Researcher: The target is a DUF4258 domain-containing protein from Clostridia: MNQHGEYISLKVRFTFHAKKQMIERGIPEELVREAITNPGQVISQKTDISIFQILYRKDEKDYLLCVVARLQGELWLILTVYKTSKIKKYWGDHF

The starting antibody Fv, numbered sequentially along each chain, is: VH: EVQLVESGGGLVQPGGSLRLSCAASEFTVSDYAMSWVRQAPGKGLEWVSVIFVTGITLYADSVKGRFTISRDNSKNTLYLQMNSLRAEDTGVYYCARLDRRVFHYWGQGTLVTVSS VL: DIQMTQSPSSLSASVGDRVTITCQASQDIMKYVNWYQQKPGKAPKLLIFDASKLQTGVPSRFSASGSGTDFTFTISSLQPEDIATYYCHQSVRAPTTFGQGTRLEIK

A model of the two together, with the target as the first chain:
Amino acid sequence: MNQHGEYISLKVRFTFHAKKQMIERGIPEELVREAITNPGQVISQKTDISIFQILYRKDEKDYLLCVVARLQGELWLILTVYKTSKIKKYWGDHF
Amino acid sequence: EVQLVESGGGLVQPGGSLRLSCAASEFTVSDYAMSWVRQAPGKGLEWVSVIFVTGITLYADSVKGRFTISRDNSKNTLYLQMNSLRAEDTGVYYCARLDRRVFHYWGQGTLVTVSS
Amino acid sequence: DIQMTQSPSSLSASVGDRVTITCQASQDIMKYVNWYQQKPGKAPKLLIFDASKLQTGVPSRFSASGSGTDFTFTISSLQPEDIATYYCHQSVRAPTTFGQGTRLEIK
């Protein structure tokens, strides 16, 4: 049964590709988990693929983190992770 | 122009259930993130729930497990199913459309009173 | 969760006065704060989004600024129709949160 742990801990699995991108791009796993748990926005890429988005600041610059994930039962499989400073282009309900 | 009309509020006893509806016009409800925001009498605004374009839902901790947000595209309507109602759920419930996570459009609200 | 704290809780001012309301976030929210006006018995209305951007149709006497954790909302010359409760709102993280509100009255 859900104690406060389920609210804090989300079932997430990373592909090798996603882990490689996180290392190459300096994106910590904690930030990816934050995007899944407490997204600012969620948009669709395909029927079973969602893009979870949060805004964050690094080195005095604002970024949009995009976490591309597939739902498998109650598990989110992280397919790819990227960030962009082109926030206005990708940030909205109309994408 | 864009309109959101809530209905389904009323008086209900603690432990009871109620379903709120929000009929949308001039836009398709599934094209936008949609939220419920409530306001207890004389108090501030409290976010209740959101349904994103993808269908993924989130809830405030105070309502998680008791409330369910949903939508029906054929009726262009947003819903809030409220179960196990408590006195602290009393308030005006607003339906709102999000544009870039900002509540640009609001309905007029519907009053829910949970009292013995 | 991100707490939003408004100050003051209420205030009275005269027509023509400059009115300032502040909002403090419990963590860095960059510029992603929004301001709503709610008149008695009415739904909230968006006035300002993303710290300083004025919504279409909102009078220019309304302005706002801030970044990080400290934000300010200003009415440059208070009008009688500005009687309302004002709310700040963070839109960076779920759960999205509002300040407790500032009730503005005319002396």

Modeller: Every structure here, and every gain, loss or tie in binding, is computed rather than measured.

Researcher: Does heavy R101P impair binding to the target?

Modeller: No, it improves predicted binding and gives us the working design. In CDR-H3, Arg101 lies against target Gly40, Gln41 and Trp91. Proline keeps only Trp91, while light Phe49 and Val92 gain target Phe95 and Leu55, respectively. A compact, uncharged residue may let the Fv settle more comfortably.

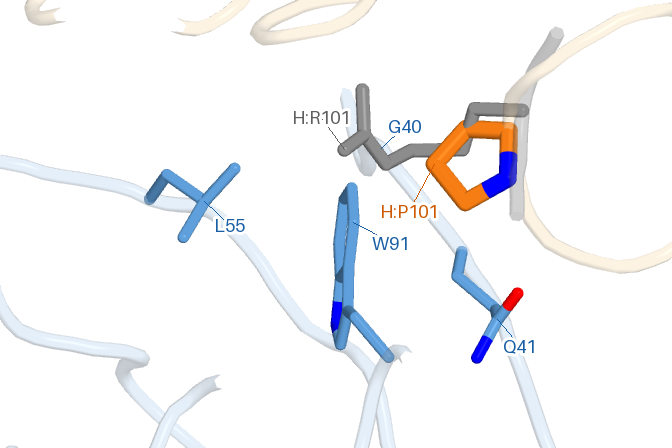
Heavy R101P near target Gly40, Gln41 and Trp91, with the old side chain gray, the new one orange and target residues blue. Each close-up shows one of several predicted models, with close polar atoms joined by dashes; the discussion ignores those that don't recur across predictions.

Researcher: How does heavy L58F + light F49I + light A94P alter the interaction?

Modeller: The predicted interaction is diminished, so the working design stands. Heavy position 58 keeps target Pro39, but light framework position 49 loses target Phe95. In CDR-L3, Pro94 contacts target Asn38 and Pro39 without alanine's backbone hydrogen bond to Asn38. Proline has no backbone NH to donate, a plausible cause, though no substitution is isolated.

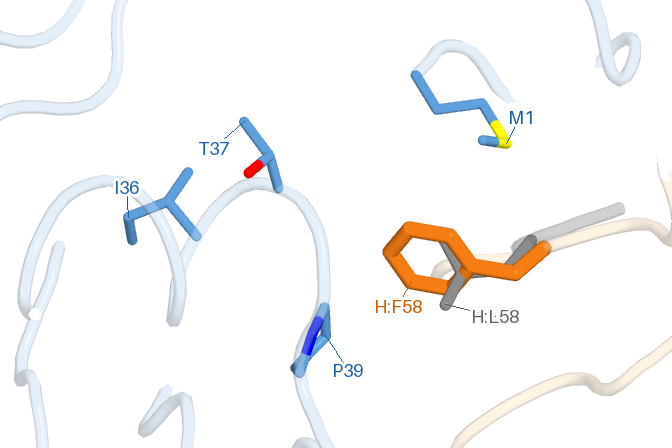
Heavy L58F beside target Ile36, Thr37 and Pro39.

Researcher: Does heavy I56V + heavy L58F + light F49E compromise binding?

Modeller: No, it's a predicted improvement, and all three carry forward. In CDR-H2, Val56 keeps target Phe52 and Trp76 and adds Val42, while Phe58 rests on target Pro39. Heavy Pro101 regains target Gly40 and Gln41, and light Arg93 reaches target Asn38. Light Glu49 has no lasting contact, so the Phe95 contact seems dispensable. Better hydrophobic fit may explain the gain, but the credit is shared.

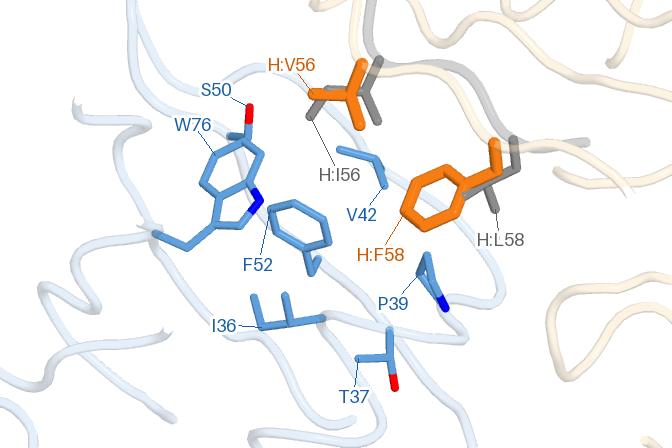
Heavy I56V + heavy L58F among target Pro39, Val42, Phe52 and Trp76.

Researcher: Does heavy L98Y + light V92Y + light R93L enhance binding?

Modeller: No, predicted binding falls sharply, and no reliable pose emerges. In the working design, heavy Leu98 makes no stable contact and light Val92 touches target Leu55. Light Arg93 forms a salt bridge with target Glu34 and a hydrogen bond to the Leu55 backbone. Leucine's side chain can supply neither, though the tyrosines may also contribute.

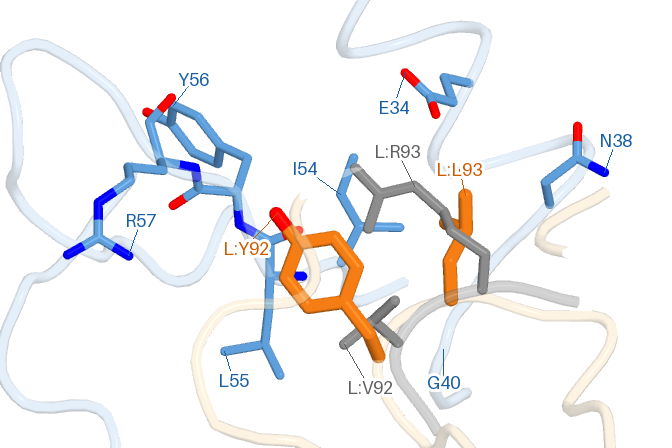
Light V92Y + light R93L laid onto the earlier pose, near target Glu34, Ile54 and Leu55.

Researcher: Does heavy F52M + heavy F58T + light V92L impair binding?

Modeller: Yes, predicted binding is severely impaired, and the placement is too uncertain to read new contacts. This design removes the heavy Phe52 ring from target Gln41 and Val42 and the heavy Phe58 ring from target Pro39, while enlarging the light residue beside target Leu55. Losing those broad aromatic surfaces could be the trouble.

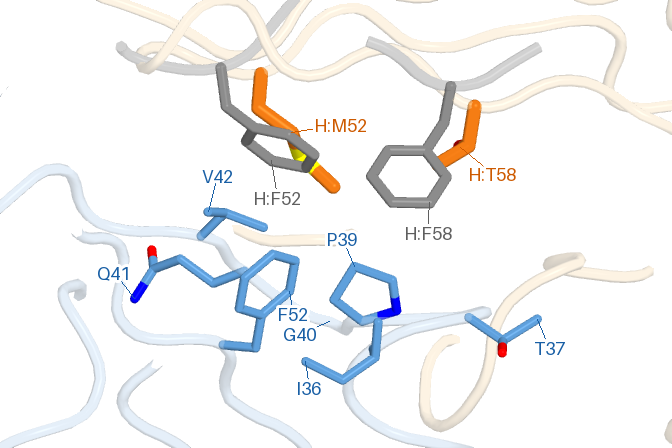
Heavy F52M + heavy F58T near target Pro39, Gln41 and Val42.

Researcher: What does heavy F52R + light S91P + light A94Q do to the interaction?

Modeller: It is greatly diminished in the prediction, again without a trustworthy pose. A charge replaces the heavy-chain ring over target Gln41 and Val42. Light Ser91 only grazes target Gly40 and Trp91, but proline there could distort CDR-L3, where Ala94 hydrogen-bonds to target Asn38 and Pro39. Glutamine might also crowd that close approach.

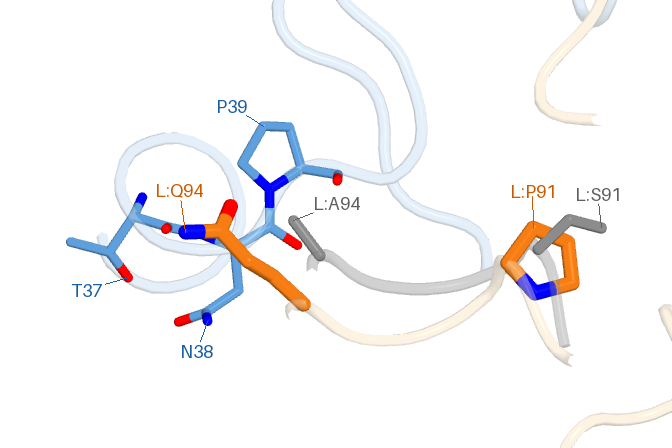
Light S91P + light A94Q laid onto the earlier pose, beside target Thr37, Asn38 and Pro39.

Researcher: Does heavy V53T + heavy T54S + heavy F58W compromise binding?

Modeller: No, it roughly matches the working design in predicted binding and isn't adopted. Thr53 loosens valine's contact with target Ile43. Ser54 gives up target Ser50 but hydrogen-bonds to the Val42 backbone. Trp58 trades contact with target Pro39 for a hydrogen bond to the Thr37 backbone. The new polar bonds may merely offset lost packing.

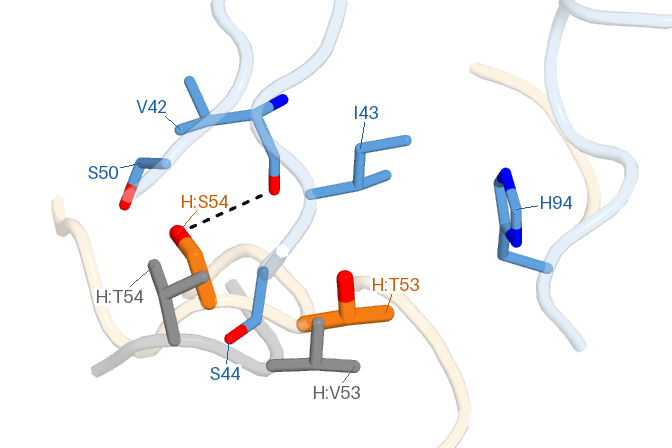
Heavy V53T + heavy T54S along target Val42, Ile43 and Ser44.

Researcher: Does heavy F52V + light K31Y enhance binding?

Modeller: No, it greatly reduces predicted binding. Heavy Val52 keeps target Val42 but loses Gln41. Light position 31 stays peripheral, brushing target Asp62 instead of Lys88. That makes the missing ring the likelier cause, since valine covers much less surface.

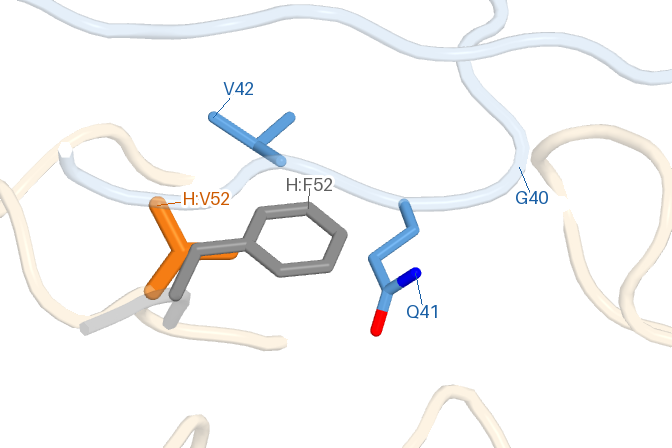
Heavy F52V beside target Gly40, Gln41 and Val42.

Researcher: Does the reversion heavy P101R impair binding?

Modeller: Yes, predicted binding is impaired. Arginine keeps target Gly40, Gln41 and Trp91, and even adds hydrogen bonds to Gln41 and the Trp91 backbone. However, light Met30 loses target Arg57, and light Ala94 loses its backbone-to-backbone bond with target Asn38. Accommodating the long side chain seems to cost the light chain its fit.

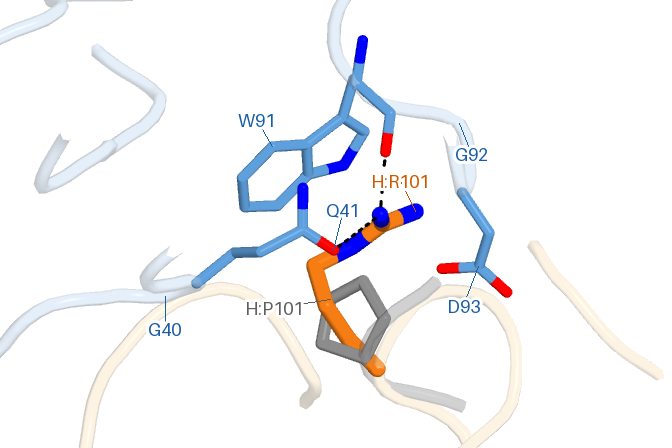
Heavy P101R near target Gly40, Gln41 and Trp91.

Researcher: How does heavy F52P + light S91T affect the interaction?

Modeller: The modelled interaction is much weaker. Light Thr91 skims the target much as serine does, whereas heavy Pro52 loses target Gln41 and holds only Val42. Light Ala94 also loses its backbone pairing with target Asn38. Every design replacing heavy Phe52 so far fares badly, which suggests the ring matters, although it never changes alone.

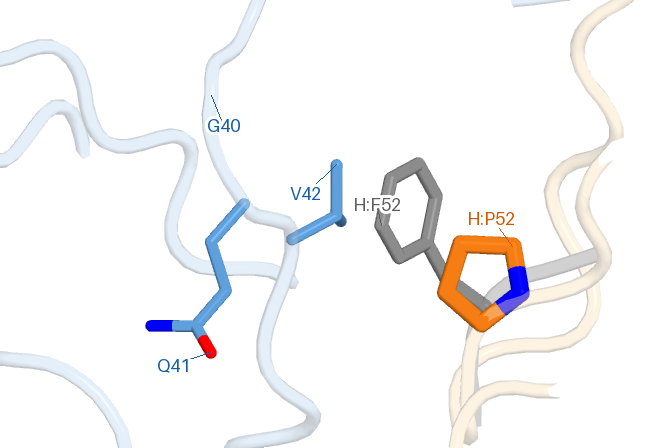
Heavy F52P beside target Gly40, Gln41 and Val42.

Researcher: Does heavy P101G compromise binding?

Modeller: No, predicted binding is about equal, and proline stays. Glycine gives up steady contact with target Gly40, Gln41 and Trp91 at no evident cost. Proline's advantage therefore probably comes from avoiding arginine's bulk or charge, more than from its own packing or rigidity.

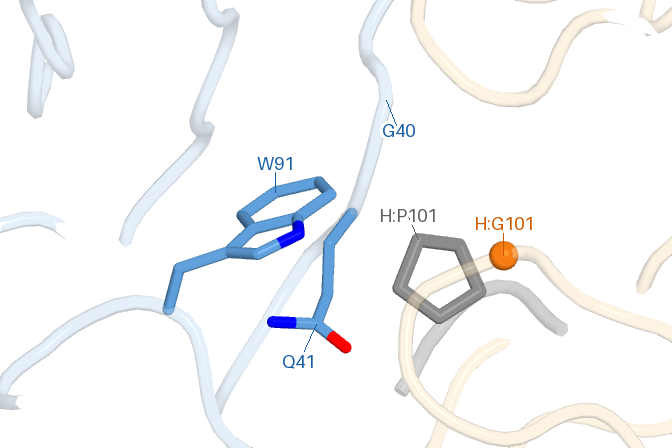
Heavy P101G near target Gly40, Gln41 and Trp91.

Researcher: Does light V92Y + light T96R enhance binding?

Modeller: No, it reduces predicted binding. Tyr92 keeps target Leu55 and hydrogen-bonds to its backbone, while Arg96 reaches the target Gly40 backbone, where threonine has no stable contact. But heavy Pro101 loses target Gly40 and Gln41, and light Ala94 loses its backbone pairing with target Asn38. The larger residues may prop the interface apart.

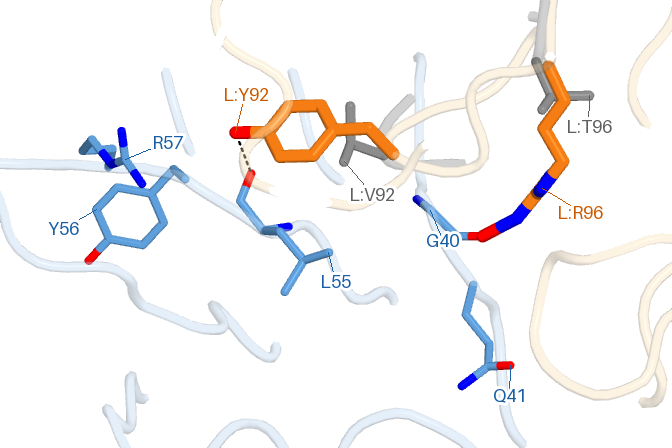
Light V92Y + light T96R near target Gly40, Gln41 and Leu55.

Researcher: Does heavy F58Q + light D28G + light S91N impair binding?

Modeller: Yes, predicted binding weakens and the pose moves. Heavy Gln58 replaces ring packing on target Pro39 with a hydrogen bond to its backbone. Light Gly28 loses a faint contact with target Arg57, and light Asn91 only brushes target Trp91. Light Arg93 loses target Asn38, and Ala94 its hydrogen bonds there. The new bond apparently cannot make up for this.

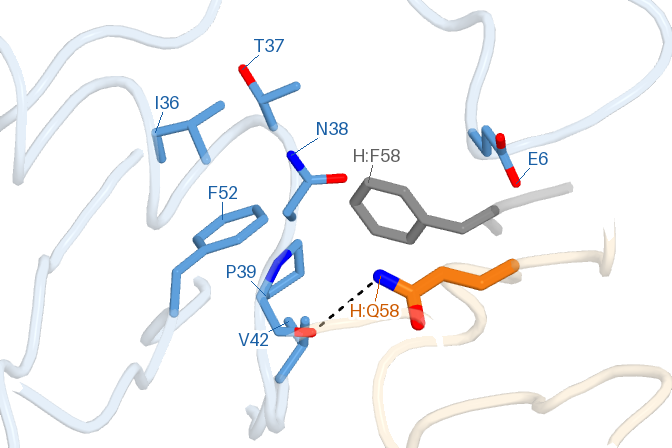
Heavy F58Q near target Thr37, Asn38 and Pro39.

Researcher: How does heavy D99Q + light A94G alter the interaction?

Modeller: The predicted interaction is enhanced, and this becomes the working design. Light Gly94 sheds alanine's packing but keeps the backbone pairing with target Asn38 and Pro39. Heavy Gln99 just reaches target Asp93, where aspartate has no steady contact, and heavy Phe52 gains target Gly40. Glycine may ease the backbone fit, and glutamine may relieve charge repulsion. Either could be responsible.

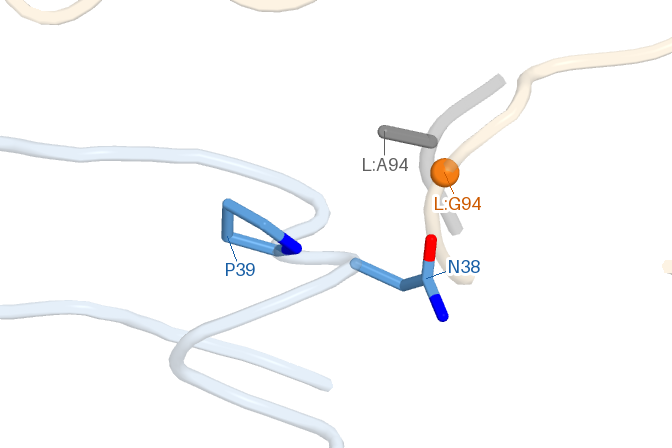
Light A94G beside target Asn38 and Pro39.

Researcher: Does light R93Y compromise binding?

Modeller: Yes, severely, in the prediction. Arginine's salt bridge to target Glu34, packing against Ile54 and hydrogen bond to the Leu55 backbone all disappear. Tyrosine only skims target Leu55, Tyr56 and Arg57. The Fv shifts, and light Gly94 loses its backbone bonds. As a lone substitution, this is good evidence that Arg93 anchors CDR-L3.

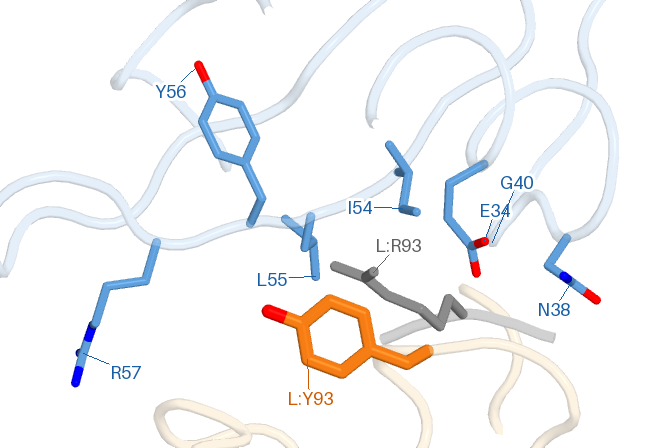
Light R93Y near target Glu34, Ile54, Leu55 and Tyr56.

Researcher: Does heavy V56Q enhance binding?

Modeller: No, predicted binding is essentially unaltered, so valine remains. Both residues lie against target Trp76. Glutamine's methylene groups can probably supply similar contact, suggesting that this position tolerates some polarity.

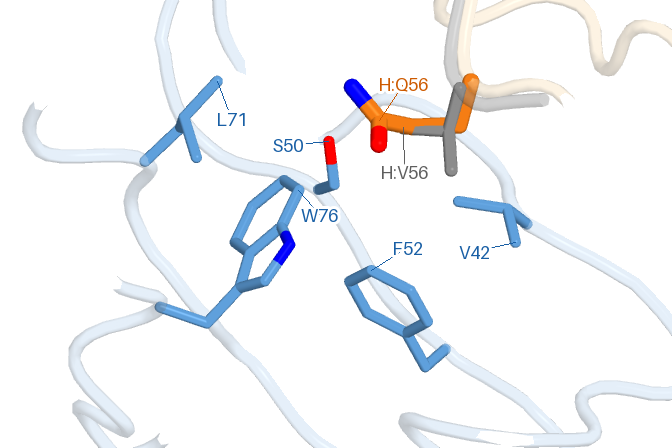
Heavy V56Q near target Val42, Phe52 and Trp76.

Researcher: Does heavy F58Y + light M30F impair binding?

Modeller: Yes, it's predicted to, so neither is kept. Heavy Tyr58 retains target Thr37 and Pro39 and adds a hydrogen bond to the Ile36 backbone. In CDR-L1, Phe30 keeps target Leu55, Tyr56 and Arg57 but loses Asp62. Light Gly94 also loses its bond to target Pro39. Flexible methionine may fit better than a ring, or the new hydroxyl may displace the neighbouring loop.

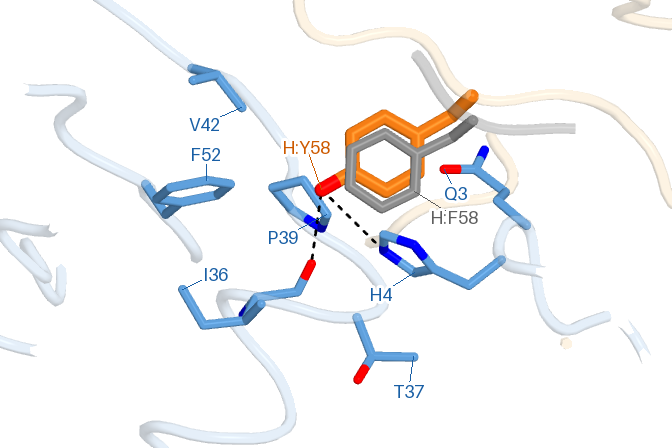
Heavy F58Y near target Ile36, Thr37 and Pro39.

Researcher: Which design is best overall?

Modeller: The one carrying heavy I56V + L58F + D99Q + R101P and light F49E + A94G. Its predicted binding is far better than the start's, with moderate confidence in the interface.

Its sequence is: VH: EVQLVESGGGLVQPGGSLRLSCAASEFTVSDYAMSWVRQAPGKGLEWVSVIFVTGVTFYADSVKGRFTISRDNSKNTLYLQMNSLRAEDTGVYYCARLQRPVFHYWGQGTLVTVSS VL: DIQMTQSPSSLSASVGDRVTITCQASQDIMKYVNWYQQKPGKAPKLLIEDASKLQTGVPSRFSASGSGTDFTFTISSLQPEDIATYYCHQSVRGPTTFGQGTRLEIK

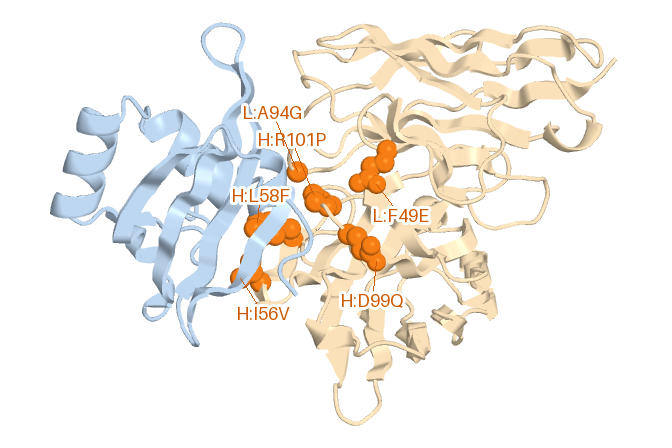
The final complex, with the target pale blue, the binder pale orange and side chains that differ from the start as orange spheres.

Researcher: What does this target want from a binder?

Modeller: The predictions favor arginine at light 93, paired with target Glu34 and the Leu55 backbone, and a small residue at light 94 whose backbone can bond with target Asn38 and Pro39. They favor phenylalanine at heavy 52, over target Gly40 to Val42, and a ring at heavy 58, by Thr37 and Pro39. Heavy 101 suits proline or glycine, and heavy 56 accepts valine or glutamine against target Trp76.

The best model also sets light Met30 and Val92 against target Leu55, with salt bridges from heavy Arg100 to target Asp93 and light Asp28 to target Arg57, though none is tested alone.

The predictions argue against replacing light Arg93 or heavy Phe52, restoring arginine at heavy 101, or crowding CDR-L3. Extra hydrogen bonds bring no predicted gain in designs that lose the existing backbone pairing.